# Designing a nanobody against fluorescence recovery protein

Our target is fluorescence recovery protein from Cyanophyceae: MATTQTDGQWSNEERRIAESALKKAYRKETEALIANIRENAANVTQLEDVWQLHDFLSAKRHDIDGKYDDREDFLMFTLSKLIKTGLLDKSDLQGLAADKRAKVTVLTRM

Our starting nanobody, numbered sequentially rather than by an antibody scheme, is: DVQLQESGGGLVQAGGSLRLSCAASGSISGFSVTGWWRQAPGKEREFVARIYGTALKDLADSVKGRFTISIDSAENTLALQMNRLKPEDTAVYYCFAAGMRSYWGQGTQVTVSS

Predicted structure:
Amino acid sequence: MATTQTDGQWSNEERRIAESALKKAYRKETEALIANIRENAANVTQLEDVWQLHDFLSAKRHDIDGKYDDREDFLMFTLSKLIKTGLLDKSDLQGLAADKRAKVTVLTRM
Amino acid sequence: DVQLQESGGGLVQAGGSLRLSCAASGSISGFSVTGWWRQAPGKEREFVARIYGTALKDLADSVKGRFTISIDSAENTLALQMNRLKPEDTAVYYCFAAGMRSYWGQGTQVTVSS
């Protein structure tokens, strides 16, 4: 039986807005990571610093690999996490339906 | 866990300047985003300024040209220089830092009188 519920569905325009937001956040996070690597590498003086840099990068790779989930079922969680970490703003979601914007706002408070 | 502590808030007349500082217990160069948000009475917390990593700066339109954000890596502090202050800038100002997790300071009151 086909579902008739449309709540939580993504229109083509909403998908485009979300895709653009994810690309923006990913670019900003990538630029931030590259800047952080340059700073941390400039401060390496001991072998322990090298292992700390490796650990930082390993954790960062794991974080990034799991963060940008664009599947529709997870997209509101993805967007809310990006807002909670300052990589995205609520204003980047202006074209989403009001119920989606409200759900993202609630999720950012949790 | 990272602890953030703001300082430099206070009362100032319109047209005046204040410099906010935020001391962090962890290295600022480890965060993807550091910045300042503010909350006026009866309003939602709003973005003021941020730095992505240690280089790219972004400011809210309402403060562009008046506010400057910077990192002092030697002191491990984030600063917000606020010039030409307006009564509308009156708010509690919160330091923010995020990587895998996000952290907020307790806030510092800025009051701009006419």

Every structure and outcome here is a model's prediction, and none comes from an experiment.

## Round 1: F31Y and V33R

We begin in CDR1 with F31Y and V33R, which score far below the starting design, our baseline. In that design, F31 hydrogen-bonds through the backbone to target N36, and V33 rests against target G86 and L87. The variant has no reliable pose, so we cannot read its contacts. A long, charged arginine may fit poorly in valine's small, nonpolar spot, but we cannot separate the two replacements.

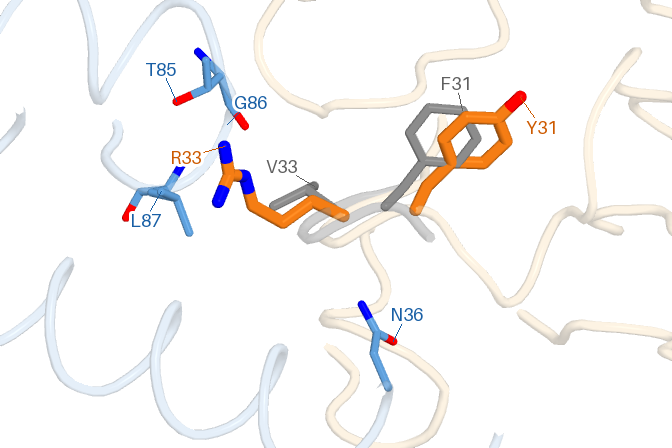
V33R and F31Y overlaid on the earlier pose near target N36, G86 and L87, with old side chains gray, new ones orange and target residues blue. Each close-up shows one of several predicted models, with close polar atoms joined by dashes; the text goes by what most predictions agree on, which may be fewer bonds.

## Round 2: G30R, Y52F, G53S and L56E

Together, G30R, Y52F, G53S and L56E are predicted to be very harmful. In the baseline, G30 grazes target N36 and F56, and G53 grazes target A32 and N36. The binder's Y52 lies against target K28 and L87, and its L56 against target E31. The variant cannot be placed with confidence. Arginine might crowd the space around position 30, though any of these changes could contribute.

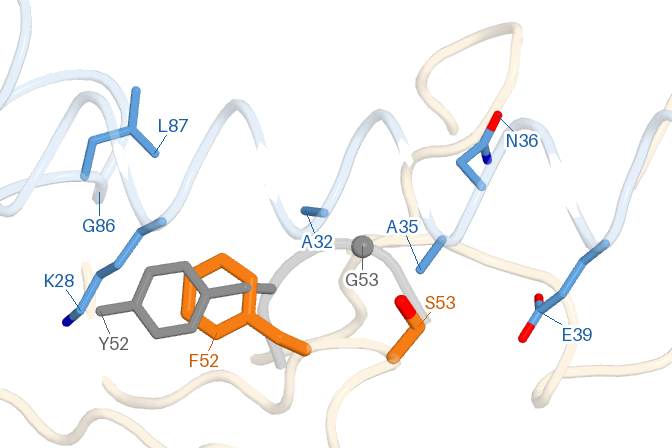
Y52F and G53S near target K28, A32, N36 and L87.

## Round 3: F31K and Y52D

Next come F31K and Y52D, and the pair scores far below the baseline, with no dependable pose. Lysine could in principle keep F31's backbone bond to target N36. Aspartate, however, is short and charged, and probably cannot replace the ring that Y52 lays against target K28 and L87.

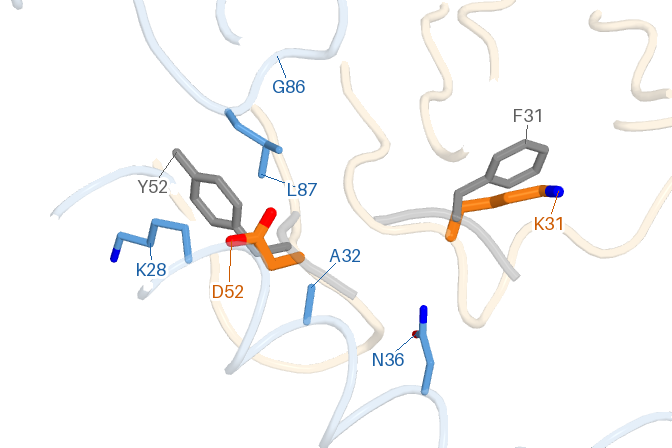
Y52D and F31K overlaid on the earlier pose near target K28, N36 and L87.

## Round 4: G30L, F31S, S32H and A98E

The combination of G30L, F31S, S32H and A98E is predicted to do a great deal of harm. It rewrites the CDR1 stretch beside target N36 and removes the serine that hydrogen-bonds to target K60. In CDR3, it puts a charge where A98 touches target T85. With the pose uncertain, we cannot say which change matters.

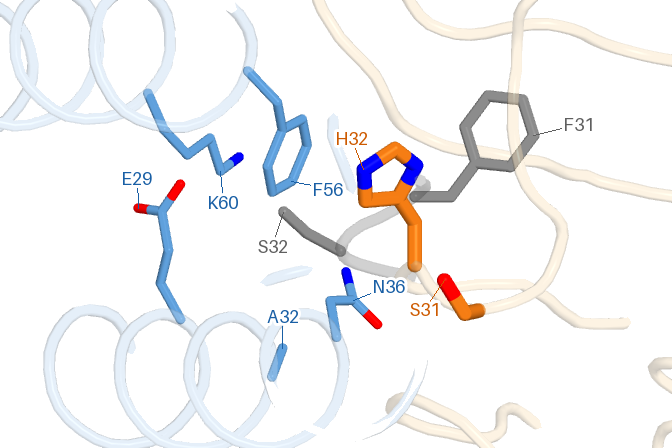
S32H and F31S overlaid on the earlier pose near target N36, F56 and K60.

## Round 5: G30S and T54S

With G30S and T54S, the design scores above the baseline. Where glycine only brushed target N36 and F56, the binder's S30 now settles against F56. In CDR2, S54 skims target A35, N36 and E39, just as threonine did. The visible gain is at position 30, where a small side chain may fill a gap, but neither replacement is tested alone. We carry both into the new baseline.

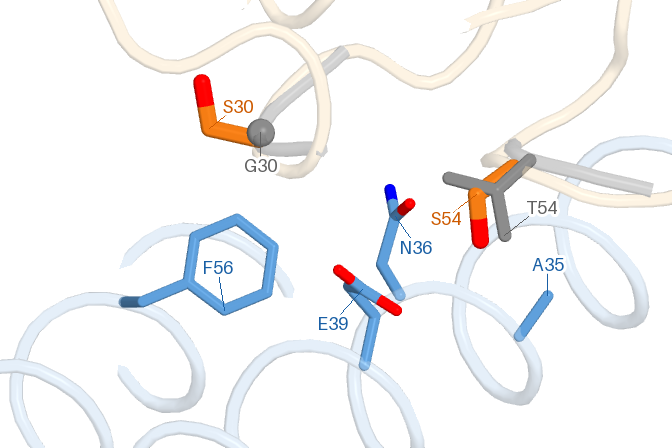
T54S and G30S near target A35, N36, E39 and F56.

## Round 6: S32L and L56E

Now we try S32L with L56E, and the result scores far below the baseline. The binder's S32 had a hydrogen bond to target K60, which a leucine side chain cannot make. Its L56, which now lies against target K28, becomes an acid that could suit that lysine. Yet no trustworthy pose emerges, and the old contacts do not settle why.

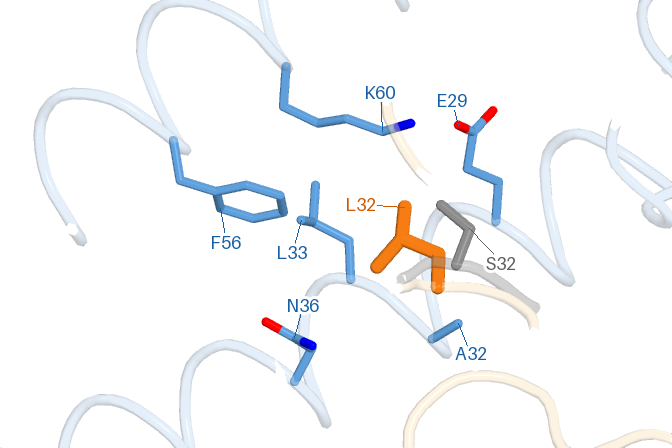
S32L near target A32, L33, N36 and K60.

## Round 7: S32L and V33I

Pairing S32L with V33I is predicted to be strongly harmful, and the binder's placement is unresolved. Serine's bond to target K60 is again given up, while isoleucine adds bulk where V33 meets target G86 and L87. Enlarging both neighbors may crowd the loop in this baseline.

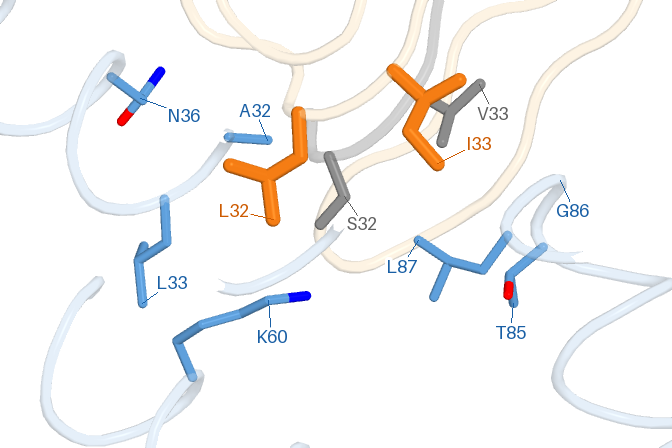
S32L and V33I near target N36, K60, G86 and L87.

## Round 8: F31L, S32K, S54P and L56V

Here F31L, S32K, S54P and L56V together score far below the baseline. Lysine replaces the hydrogen-bond partner of target K60 with a like charge, proline restricts the CDR2 backbone, and valine shortens the side chain beside target K28. These are only possible causes, since we have no reliable pose.

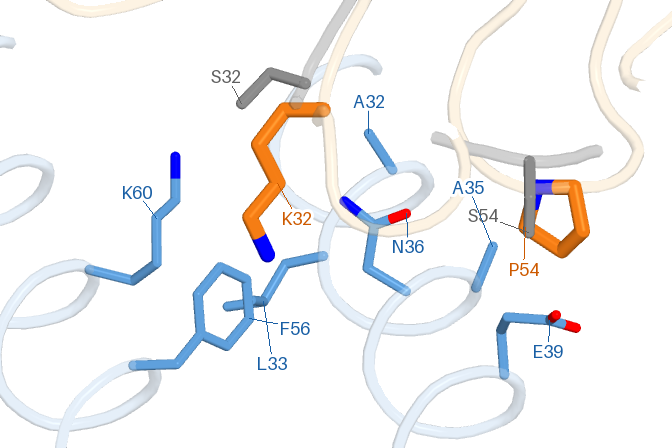
S32K and S54P overlaid on the earlier pose near target A35, N36, E39 and K60.

## Round 9: F31P, G53S, S54A and L56K

The prediction for F31P, G53S, S54A and L56K is severe harm, with no convincing pose. Proline lacks a backbone amide hydrogen and could disturb position 31's bond to target N36. Lysine at binder position 56 could be repelled by target K28. The smaller replacements fall where contact was light, and we cannot judge them separately.

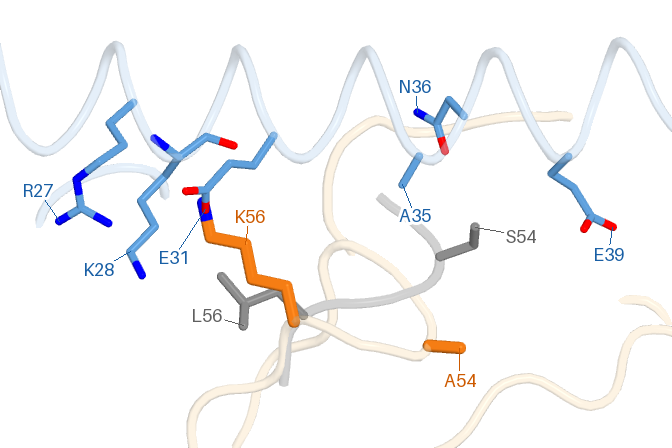
L56K and S54A overlaid on the earlier pose near target R27, K28, E31 and N36.

## Round 10: F31K, Y52H, S54L and G99E

A variant carrying F31K, Y52H, S54L and G99E scores far below the baseline. Histidine offers target K28 and L87 a smaller, more polar ring than Y52 did. Glutamate adds bulk and charge where G99 grazes target D63, K67 and T85. The pose is again too uncertain to single out a cause.

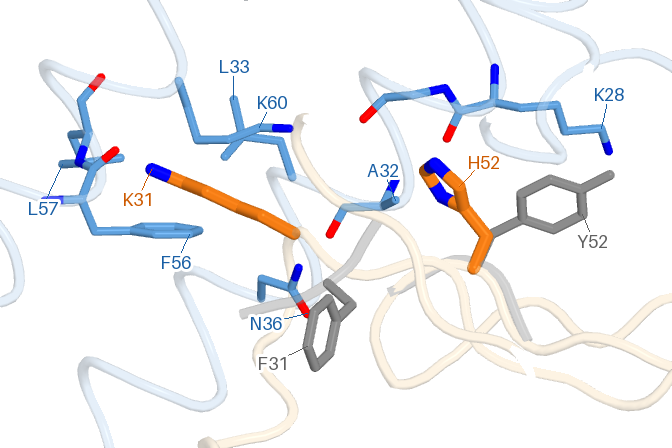
Y52H and F31K overlaid on the earlier pose near target K28, A32 and N36.

## Round 11: S32L, Y52F, G53S and A98Y

Taken together, S32L, Y52F, G53S and A98Y are predicted to be helpful, and they form our new baseline. The binder's L32 trades serine's bond to target K60 for packing against target A32 and N36. F52 keeps tyrosine's contacts with target K28 and L87 and adds target A32, whose backbone also takes a hydrogen bond from S53. In CDR3, Y98 still touches target T85, but unlike alanine it reaches far enough to hydrogen-bond with target K60, D63 and K67.

Elsewhere, framework W37 and F47 meet target G86 and D89, respectively. The binder's S30 exchanges its packing on target F56 for a backbone bond to N36, and S29 loses its contacts with target E39 and N40.

Notice that S32L, Y52F and G53S have all appeared in variants that scored poorly. Perhaps Y98 makes leucine acceptable by taking over the bond to K60, but no variant isolates that effect.

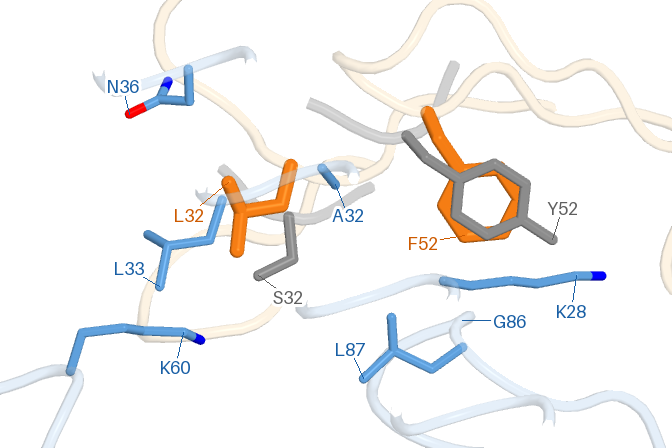
S32L and Y52F near target K28, A32, N36, K60 and L87.

## Round 12: F52Y and Y98A

Reverting two positions with F52Y and Y98A scores far below the baseline and leaves no credible pose. Alanine cannot make Y98's hydrogen bonds to target K60, D63 and K67, and tyrosine returns a hydroxyl to the ring beside target K28, A32 and L87. Earlier baselines held a pose with both restored residues, so the trouble probably lies in combining them with L32 and S53.

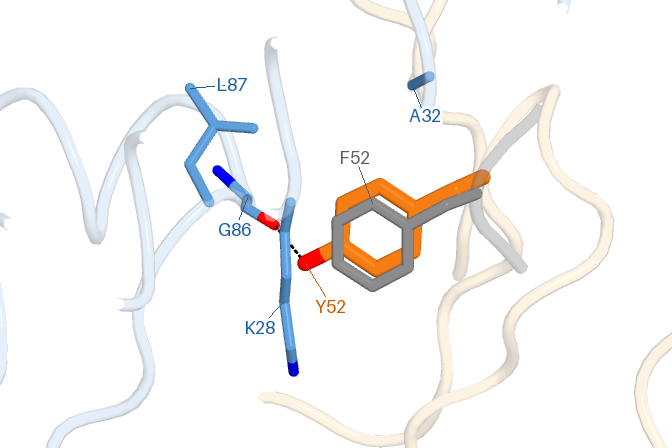
F52Y near target K28, A32, G86 and L87.

## Round 13: S29D and S54H

We turn to S29D and S54H, which are predicted to be harmful. The binder's D29 gains a backbone bond to target N36, which serine only grazed. H54 lies against target E39, whereas S54 had come to rest on target E31.

The binder's L32 and S53 add packing on target L33 and A32, and R50 no longer sits near the like charge of target K28. However, the binder's D58 loses its salt bridge to that lysine. This loss may outweigh the gains, though the contacts give no clear answer.

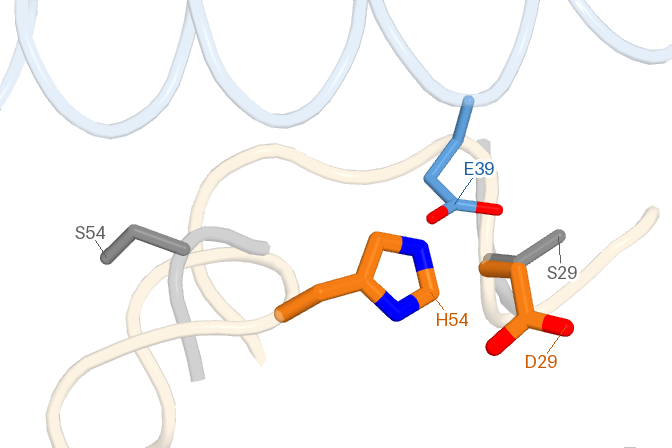
S54H and S29D with target E39, the old binder overlaid on the new pose.

## Round 14: L56E and M100L

L56E with M100L scores above the baseline, and we keep both. Where the binder's L56 simply leaned on target K28, E56 forms salt bridges with target R27 and K28, although it also sits near the acidic E31. In CDR3, L100 covers target F56, A59 and K60 as methionine did, with a less flexible hydrophobic side chain. Elsewhere, L32 gains target L33, R50 bonds to the backbone of target L88, and V33 loses target L87.

The salt bridges are a plausible source of the gain, but M100L may share the credit. L56E also appeared in rounds 2 and 6, so its value probably depends on the surrounding residues.

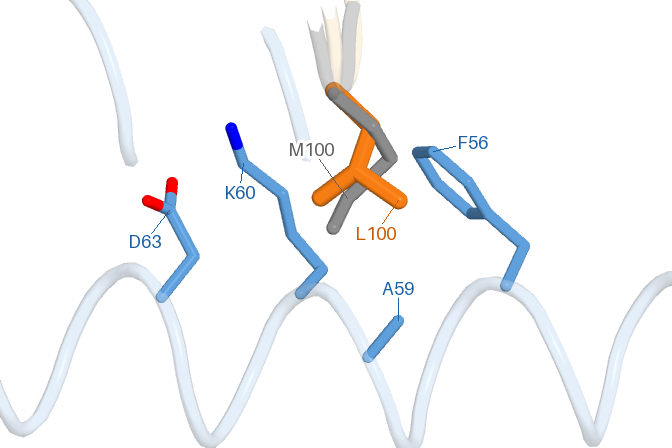
M100L near target F56, A59, K60 and D63.

## Round 15: S30F, L32A, Y98V and L100M

For S30F, L32A, Y98V and L100M, the predicted harm is large, and no firm pose remains. Phenylalanine adds bulk where S30 bonds through the backbone to target N36. Alanine is probably too short to match L32's packing on target A32, L33, N36 and K60, and valine cannot supply Y98's hydrogen bonds. Methionine has already made the same contacts as L100, so it is a less likely cause.

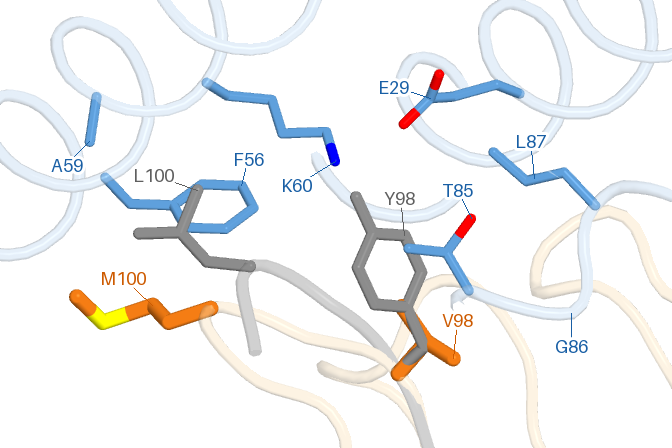
L100M and Y98V overlaid on the earlier pose near target F56, A59, K60 and T85.

## Round 16: F31L and F96H

F31L and F96H are predicted to be harmless, scoring about level with the baseline, which we retain. The binder's L31 makes a backbone bond to target N36, which F31 by now only brushed. H96 keeps phenylalanine's contact with target T85 but loses G86, as does framework W37. The binder's S30 exchanges its bond to target N36 for packing on F56, and S29 gains a backbone bond to target N40. These gains and losses may simply cancel.

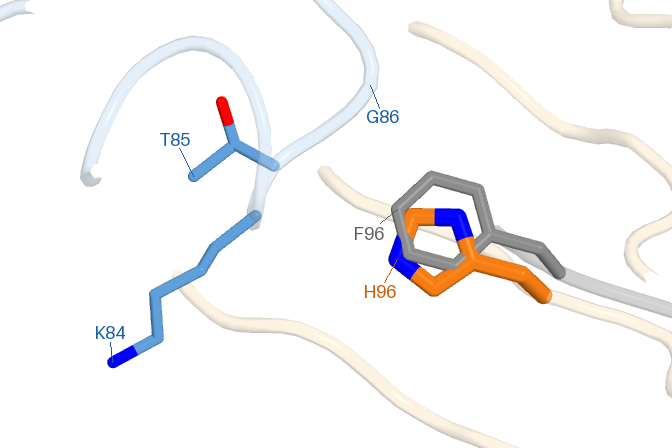
F96H near target K84, T85 and G86.

## The resulting design

The best design overall comes from round 14 and carries G30S, S32L, Y52F, G53S, T54S, L56E, A98Y and M100L. It scores far above the start, and its interface is predicted with confidence.

Its sequence is: DVQLQESGGGLVQAGGSLRLSCAASGSISSFLVTGWWRQAPGKEREFVARIFSSAEKDLADSVKGRFTISIDSAENTLALQMNRLKPEDTAVYYCFAYGLRSYWGQGTQVTVSS

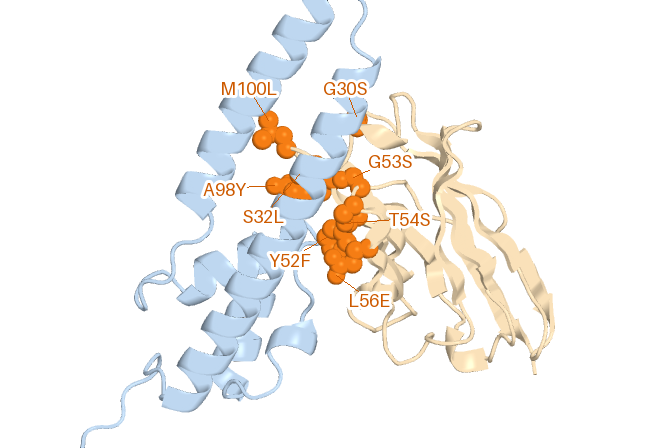
The whole final complex, with the target pale blue, the binder pale orange and side chains that differ from the start as orange spheres.

## What this target wants from a binder

Along the target helix from R27 to E39, the predictions favor nonpolar packing flanked by polar contacts. The binder's L32 and F52 meet around target A32, while small serines at 29, 30 and 53 sit where hydrogen bonds involving the backbone can form. Acidic side chains at binder positions 56 and 58 complement the basic patch of target R27 and K28.

In CDR3, they favor a tyrosine at 98 that reaches target K60, D63 and K67, and a hydrophobic residue at 100 over target F56 and A59. Around target T85 and G86, the binder packs with V33, W37 and F96, while R50 and S102 hydrogen-bond to the nearby target backbone. Framework E44 adds a salt bridge with target R109. Binder positions 31 and 96 appear to have some latitude, accepting leucine and histidine together.

The predictions argue against bulky residues at binder positions 30, 33 and 54, aspartate or histidine at 52, lysine at 32 or 56, and shrinking Y98 once L32 is present. Each warning comes from combined replacements, so treat it as provisional. Above all, the predictions favor compatible sets of residues: several replacements in the best design scored poorly in other company.